The site on this DUF4406 domain-containing protein from Bacteroidia poses a mixed chemical problem. It is mostly helical, and its nonpolar side chains lie among arginines and acidic residues, so a binder has to cover greasy surface without stranding a charge. The binder here is a 119-residue nanobody. All structures and changes in binding come from a computational model that scores predicted interfaces, and none is measured.

Target sequence: MIIYLSGITPDTDLKEIDRLKSHIMELGYTIFNPEDKSFNQLSWAENLQNRLGFLSSSNAIYMLPNWRDSIMARIELTAAMSDKIPACFSLEDINKLITTLDG

Starting nanobody: QVQLQESGGGLVQAGGSLRLSCAASGSLSDDYDMGWYRQAPGKLRELVAAIFMETKKVYADSVKGRFTISRDNAKNTVYLQMNSLKAEDTAVYYCNAVDFGEGYFKAYWGQGTQVTVSS

A model of the two together, with the target as the first chain:
Amino acid sequence: MIIYLSGITPDTDLKEIDRLKSHIMELGYTIFNPEDKSFNQLSWAENLQNRLGFLSSSNAIYMLPNWRDSIMARIELTAAMSDKIPACFSLEDINKLITTLDG
Amino acid sequence: QVQLQESGGGLVQAGGSLRLSCAASGSLSDDYDMGWYRQAPGKLRELVAAIFMETKKVYADSVKGRFTISRDNAKNTVYLQMNSLKAEDTAVYYCNAVDFGEGYFKAYWGQGTQVTVSS
């Protein structure tokens, strides 16, 4: 199960990201951070297109707390809703999703 | 419940102009985005232009300089001015609104309006 991280902003607490990654990895699942794939030479629109491609291959999207401040995250959430990719806003949401998929 | 009503589509010659309108009825919060997507036959739906967080405008690379998005916040209406139209702009244009208000987030789609650009 691949969980796509959305909503990384300059205000994002990197220690919280590390705790989230650790929790999800302990459950045996993968986190995908799209910031690892962004390129400075591509346009904003091209980077968005690449991100949406990776999102489409993911099983869920995880919305970080500051996601409302990110245009990219708002678009990613809209695409996830349109593609019926589950959205999670907390670790509790992840746990509920895992229970549904494993059941 | 929010409903989106598109208008302004039609047939136009290449080089011409059209202005699309999309009015949202119902209850939107103070935190919503509106924009336009399009879909040509055999292609995926693509973002054309949108306004995020009231004022932040984005455009697809293919329409920059030719299309202008604007919003009338008092009427919950978004407009797309399409100038210098090309055959490649032929598509069904869909209005989209996403309400990011506290405690909920919902996406709404219009039924679409056909834009056809003839040579």

Numbering is sequential along each chain, with no antibody scheme applied. At the start, D31 and D33 of the nanobody's CDR1 both form salt bridges with target R74. CDR2 gathers around target I71, while CDR3 stretches across target W67, R68, R74, L77, T78, M81 and F89. Each round edits the template, meaning the best design so far, and is judged against it.

Round 1 combines D31->E in CDR1 with F52->I in CDR2, and the pair is predicted to improve binding. The longer glutamate keeps the salt bridge to target R74, and isoleucine meets the same target residues as the ring it replaces: I71, R74 and I75. With the partners unchanged, the source of the gain is unclear, and neither edit can take the credit alone. Both enter the template.

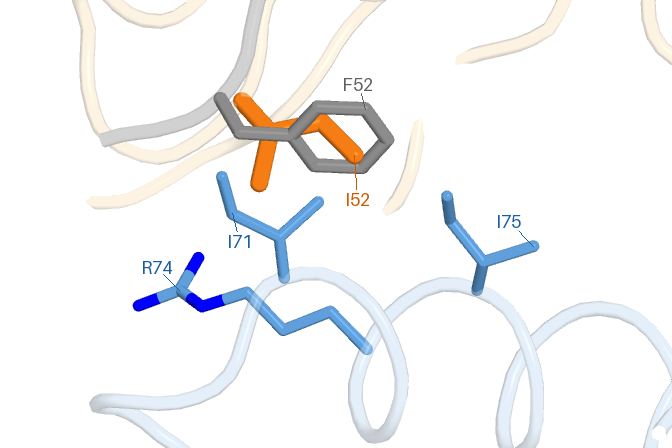
F52->I beside target I71, R74 and I75, with the old side chain in gray, the new one in orange and target residues in blue, as in every close-up. Only one of the repeated predictions is pictured each time, with dashes for its possible hydrogen bonds; the discussion ignores those that don't recur across predictions.

Round 2 makes A107->L in CDR3, which is superior by the score. Alanine only grazes target M81, whereas leucine lies against both M81 and S82. Nearby in the loop, F100 gains contact with target L77 and F105 with target W67. The larger aliphatic side chain probably fills spare room and helps seat its neighbours. L107 is carried forward.

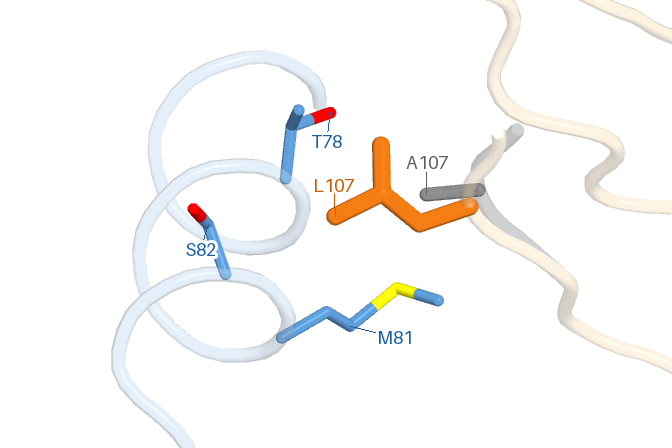
A107->L with target T78, M81 and S82.

In round 3, I52->L and F100->L together are predicted to impair binding severely. In the current template I52 touches target I71 and R74, and leucine exchanges R74 for I75. L100 keeps target W67, R74 and the backbone hydrogen bond to R68, but no longer reaches L77. Losing the broad aromatic face may matter, though either edit could be responsible. The template stands.

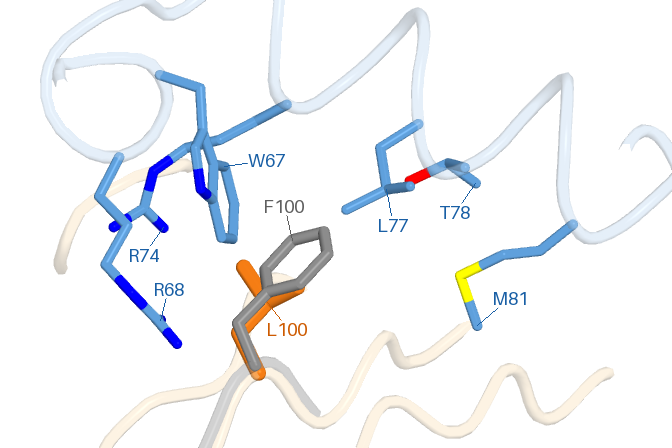
F100->L among target W67, R68, R74, L77, T78 and M81.

Round 4 tries L107->V, and the variant is inferior by the score. Valine touches target T78 and M81 but gives up S82, which instead forms a hydrogen bond with the nanobody's W109. The contacts of F100 with target L77 and of F105 with target W67 both disappear. A shorter side chain seems unable to support the loop as leucine does.

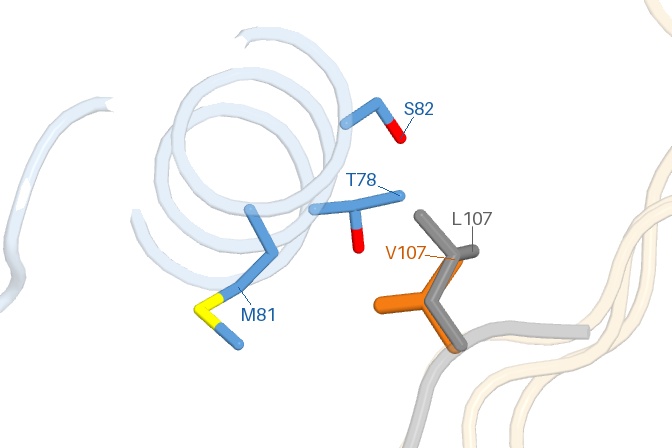
L107->V with target T78, M81 and S82.

L107->F, in round 5, is predicted to destabilize the complex greatly. The ring meets target L77, T78 and M81, and the nanobody's Y37, L47 and M53 pick up new contacts. However, F100 loses target L77 and its backbone hydrogen bond to R68, and E31 loses a salt bridge that it makes to R68 in the template. The ring may be taking space that F100 needs, so the new contacts come at the expense of existing ones.

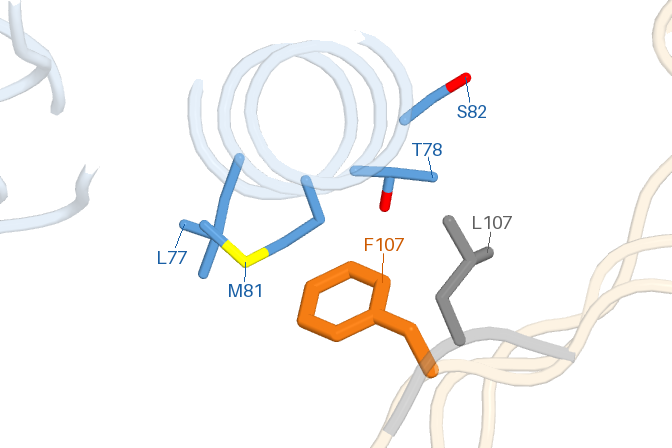
L107->F with target L77, T78, M81 and S82.

Round 6 pairs F100->R with F105->Y in CDR3 and is far inferior by the score. In the template, F100 lies against target W67, R74 and L77, and F105 against W67, M81 and F89. The variant cannot be placed with confidence, so it has no contacts to interpret. An arginine close to target R68 and R74 is a plausible liability, but its effect cannot be separated from the tyrosine's.

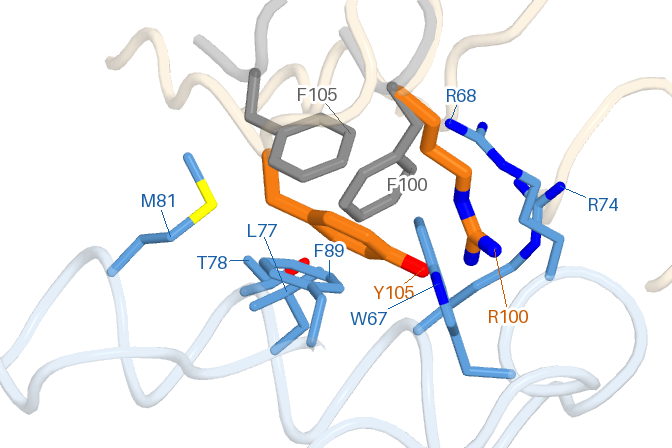
F100->R and F105->Y, laid onto the template's pose, near target W67, R68, R74, L77, M81 and F89.

Round 7 brings D33->N together with F100->L, which is predicted to impair binding. The nanobody adopts a different pose. Neutral N33 has no salt bridge to target R74 and merely brushes Q49, while L100 finds no consistent partner. Both original residues engage R74, so changing them together may remove what holds the nanobody in register.

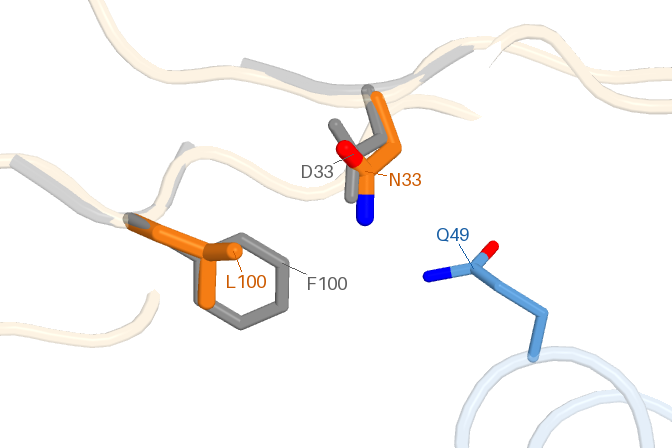
D33->N and F100->L, with the old binder laid onto the new pose and target Q49 drawn.

With E31->Y in round 8, predicted binding is essentially unchanged. Glutamate forms salt bridges with target R68 and R74, and tyrosine makes no lasting contact with the target at all. Those bridges apparently contribute little on balance, perhaps because exposed charges are nearly as well served by water. The template keeps E31.

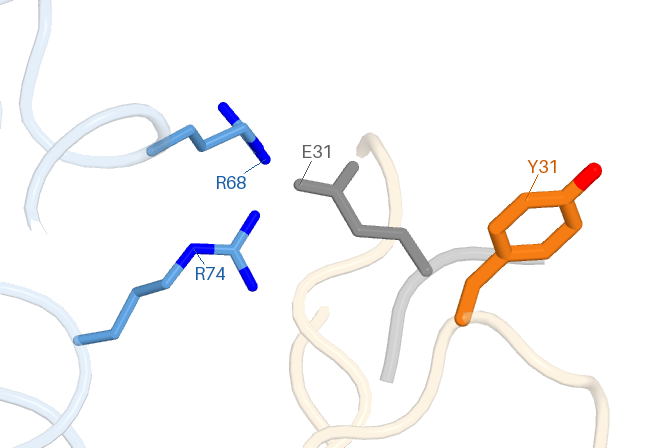
E31->Y near target R68 and R74.

Round 9 tests K56->Y in CDR2, and the score is about level with the template's. Lysine and tyrosine both rest against target I71. The hydrocarbon stem of one and the ring of the other seem to offer equally useful nonpolar surface, with no evident need for the charge. K56 stays.

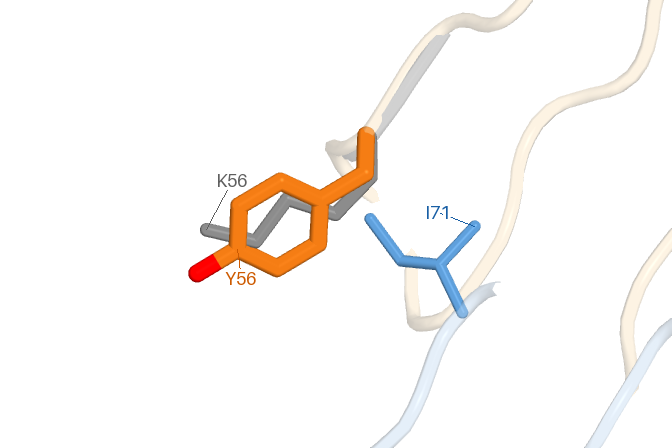
K56->Y beside target I71.

D33->R, the edit of round 10, is predicted to destabilize the complex severely. The aspartate's salt bridge to target R74 is no longer possible, and no reliable pose emerges. In the template's arrangement, a long cationic side chain would face another arginine, so repulsion and crowding are both likely causes. This single edit shows that position 33 is sensitive in its own right.

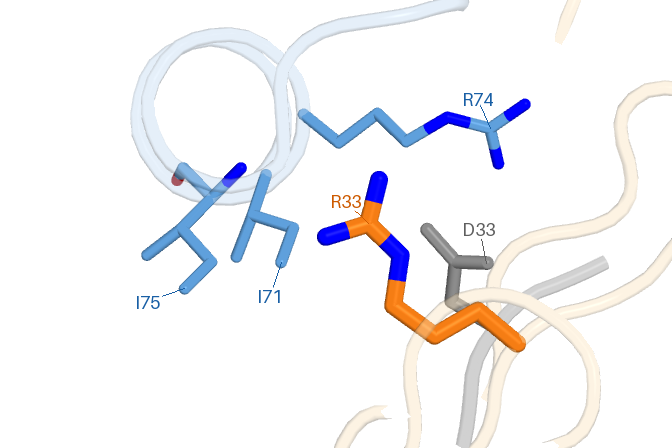
D33->R, laid onto the template's pose, with target I71, R74 and I75.

Round 11 makes M53->Y in CDR2, and the result is far inferior by the score. Methionine fits against target D69, I71 and R74, whereas the tyrosine variant has no trustworthy placement. A slender, flexible chain can probably follow this surface in a way that a rigid ring cannot.

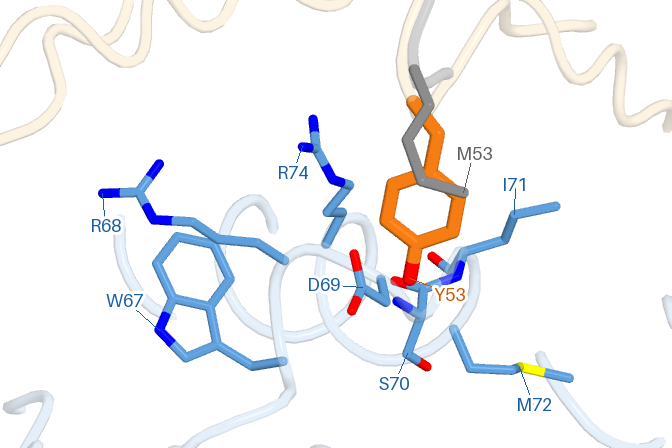
M53->Y, laid onto the template's pose, beside target residues including D69, S70, I71 and R74.

In round 12, D33->Y with F100->W is predicted to impair binding greatly, and the model cannot settle on a pose. The edits remove the acid that pairs with target R74 and enlarge the ring that sits among target W67, R74 and L77. Since losing D33 might be enough to explain the result, it says little about tryptophan alone.

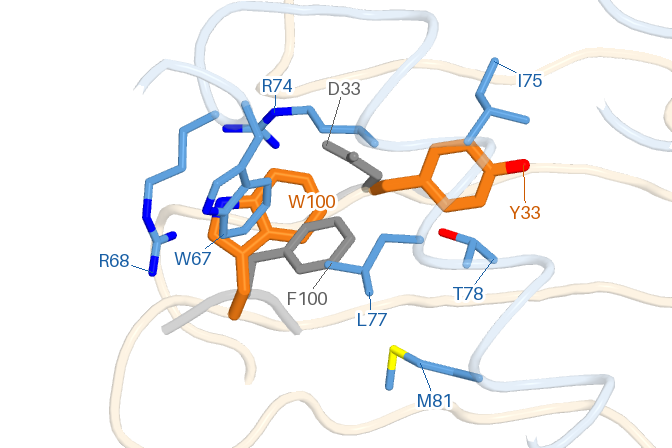
D33->Y and F100->W, laid onto the template's pose, among target W67, R68, R74, I75, L77, T78 and M81.

Round 13 introduces G101->E in CDR3, which is predicted to destabilize the complex. Like glycine, glutamate only skims target R68, and no salt bridge forms despite the opposite charges. E31 also loses its bridge to target R74, though round 8 suggests that this is cheap. The contacts therefore explain little, and the loop may simply need glycine's backbone freedom.

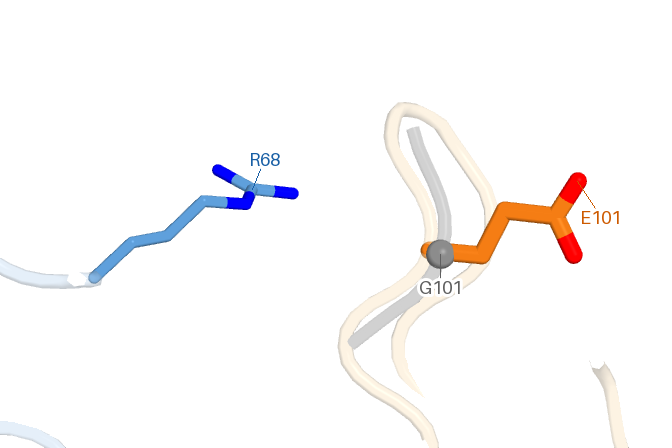
G101->E next to target R68.

Round 14 combines I52->V with L107->D and is inferior by the score. Valine retains target I71 and R74, while aspartate keeps M81 but loses S82. A carboxylate against methionine gives up water without gaining a charged partner, which makes it the likelier culprit, although the smaller valine may also cost something.

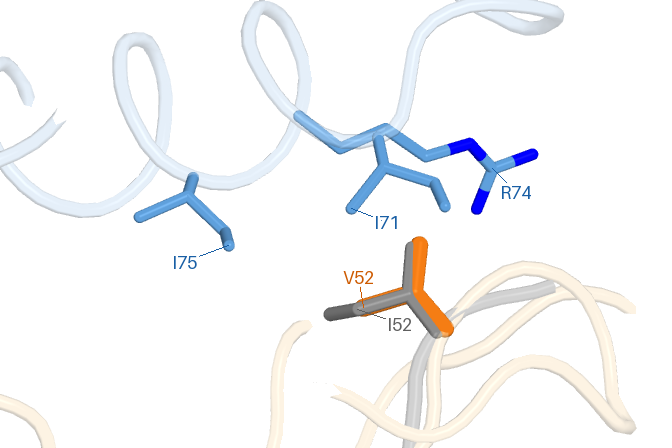
I52->V with target I71, R74 and I75.

For L107->Y in round 15, the prediction is a large impairment of binding. Tyrosine holds target M81 but not S82. The nanobody's M53 gains target S70, but F100 lets go of target L77 and F105 of target W67. As with phenylalanine, a ring here appears too bulky for the rest of CDR3 to stay properly seated.

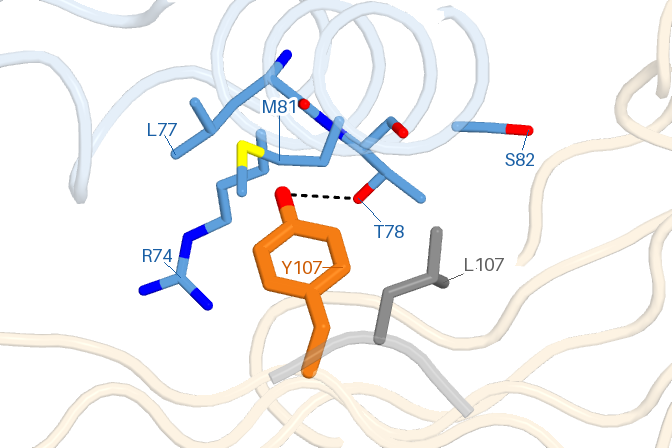
L107->Y among target R74, L77, T78, M81 and S82.

Round 16 tries L107->T, which is predicted to destabilize the complex. Threonine makes only glancing contact with target T78 and M81, and again F100 loses target L77 and F105 loses target W67. Short and partly polar, it probably lacks the reach and nonpolar surface that leucine supplies.

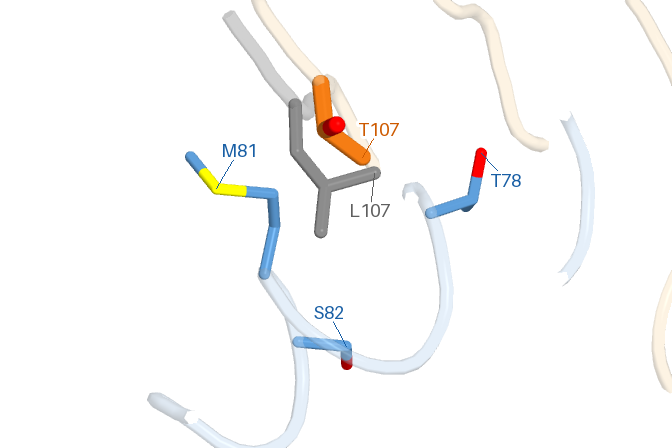
L107->T with target T78, M81 and S82.

M53->I, in round 17, is inferior by the score. Isoleucine keeps target D69 and R74 but loses I71. The two side chains are similar in size and both are nonpolar, so shape is the likely difference. Taken with the tyrosine result, this suggests that the position suits an unbranched, flexible chain.

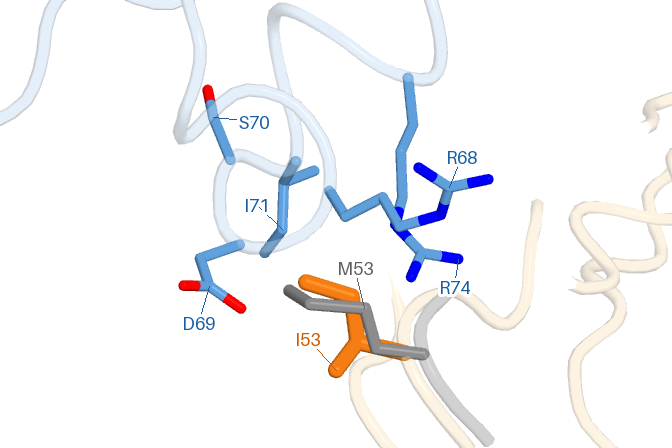
M53->I with target R68, D69, S70, I71 and R74.

Round 18 makes F105->H in CDR3, and it is predicted to stabilize the complex. Histidine preserves the phenylalanine's contacts with target W67, M81 and F89 and adds a hydrogen bond to R68. The imidazole remains a flat ring while offering a nitrogen to a polar neighbour, which plausibly accounts for the gain. H105 joins the template.

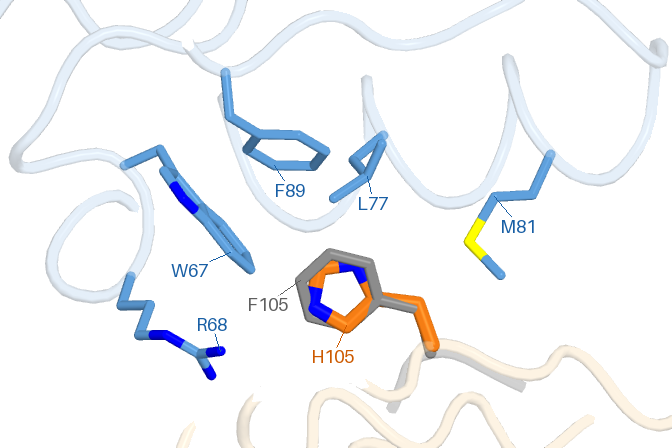
F105->H among target W67, R68, L77, M81 and F89.

The best design overall carries D31->E, F52->I, A107->L and F105->H. It is far superior to the starting nanobody by the score, and its interface is predicted with confidence.

Final nanobody: QVQLQESGGGLVQAGGSLRLSCAASGSLSDEYDMGWYRQAPGKLRELVAAIIMETKKVYADSVKGRFTISRDNAKNTVYLQMNSLKAEDTAVYYCNAVDFGEGYHKLYWGQGTQVTVSS

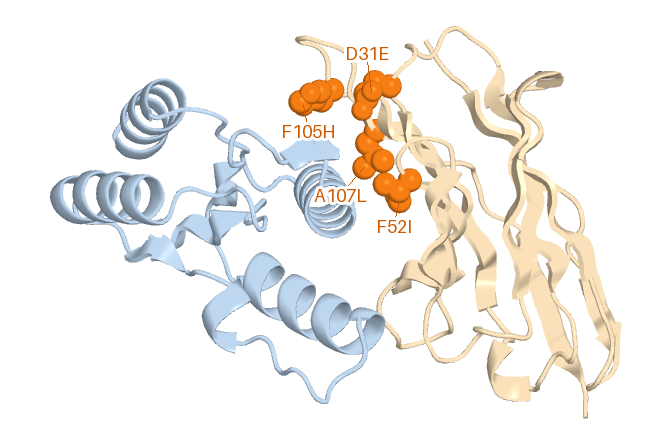
The whole final complex, with the target in pale blue, the nanobody in pale orange and the side chains that differ from the start as orange spheres.

For this target, the predictions favor a binder that surrounds R74 with one well-placed acid and closely fitted nonpolar groups. On the nanobody, that means aspartate at 33, flexible methionine at 53 and isoleucine at 52, the last two also covering target I71. Phenylalanine at 100 spans target W67, R74 and L77, and every variant that replaces it fares worse. Positions 52 and 100 are only ever edited alongside another, however, so those preferences are less certain.

Around target M81, the predictions favor leucine at 107, long enough to reach S82 and apparently compact enough to leave F100 in place. At 105 they favor histidine, a ring that can also hydrogen bond to target R68, and at 101 glycine does better than glutamate. Positions 31 and 56 each accept tyrosine with little predicted effect. The substitutions to avoid are a positive charge at 33, a ring or β-branching at 53, and aromatic, short or polar side chains at 107.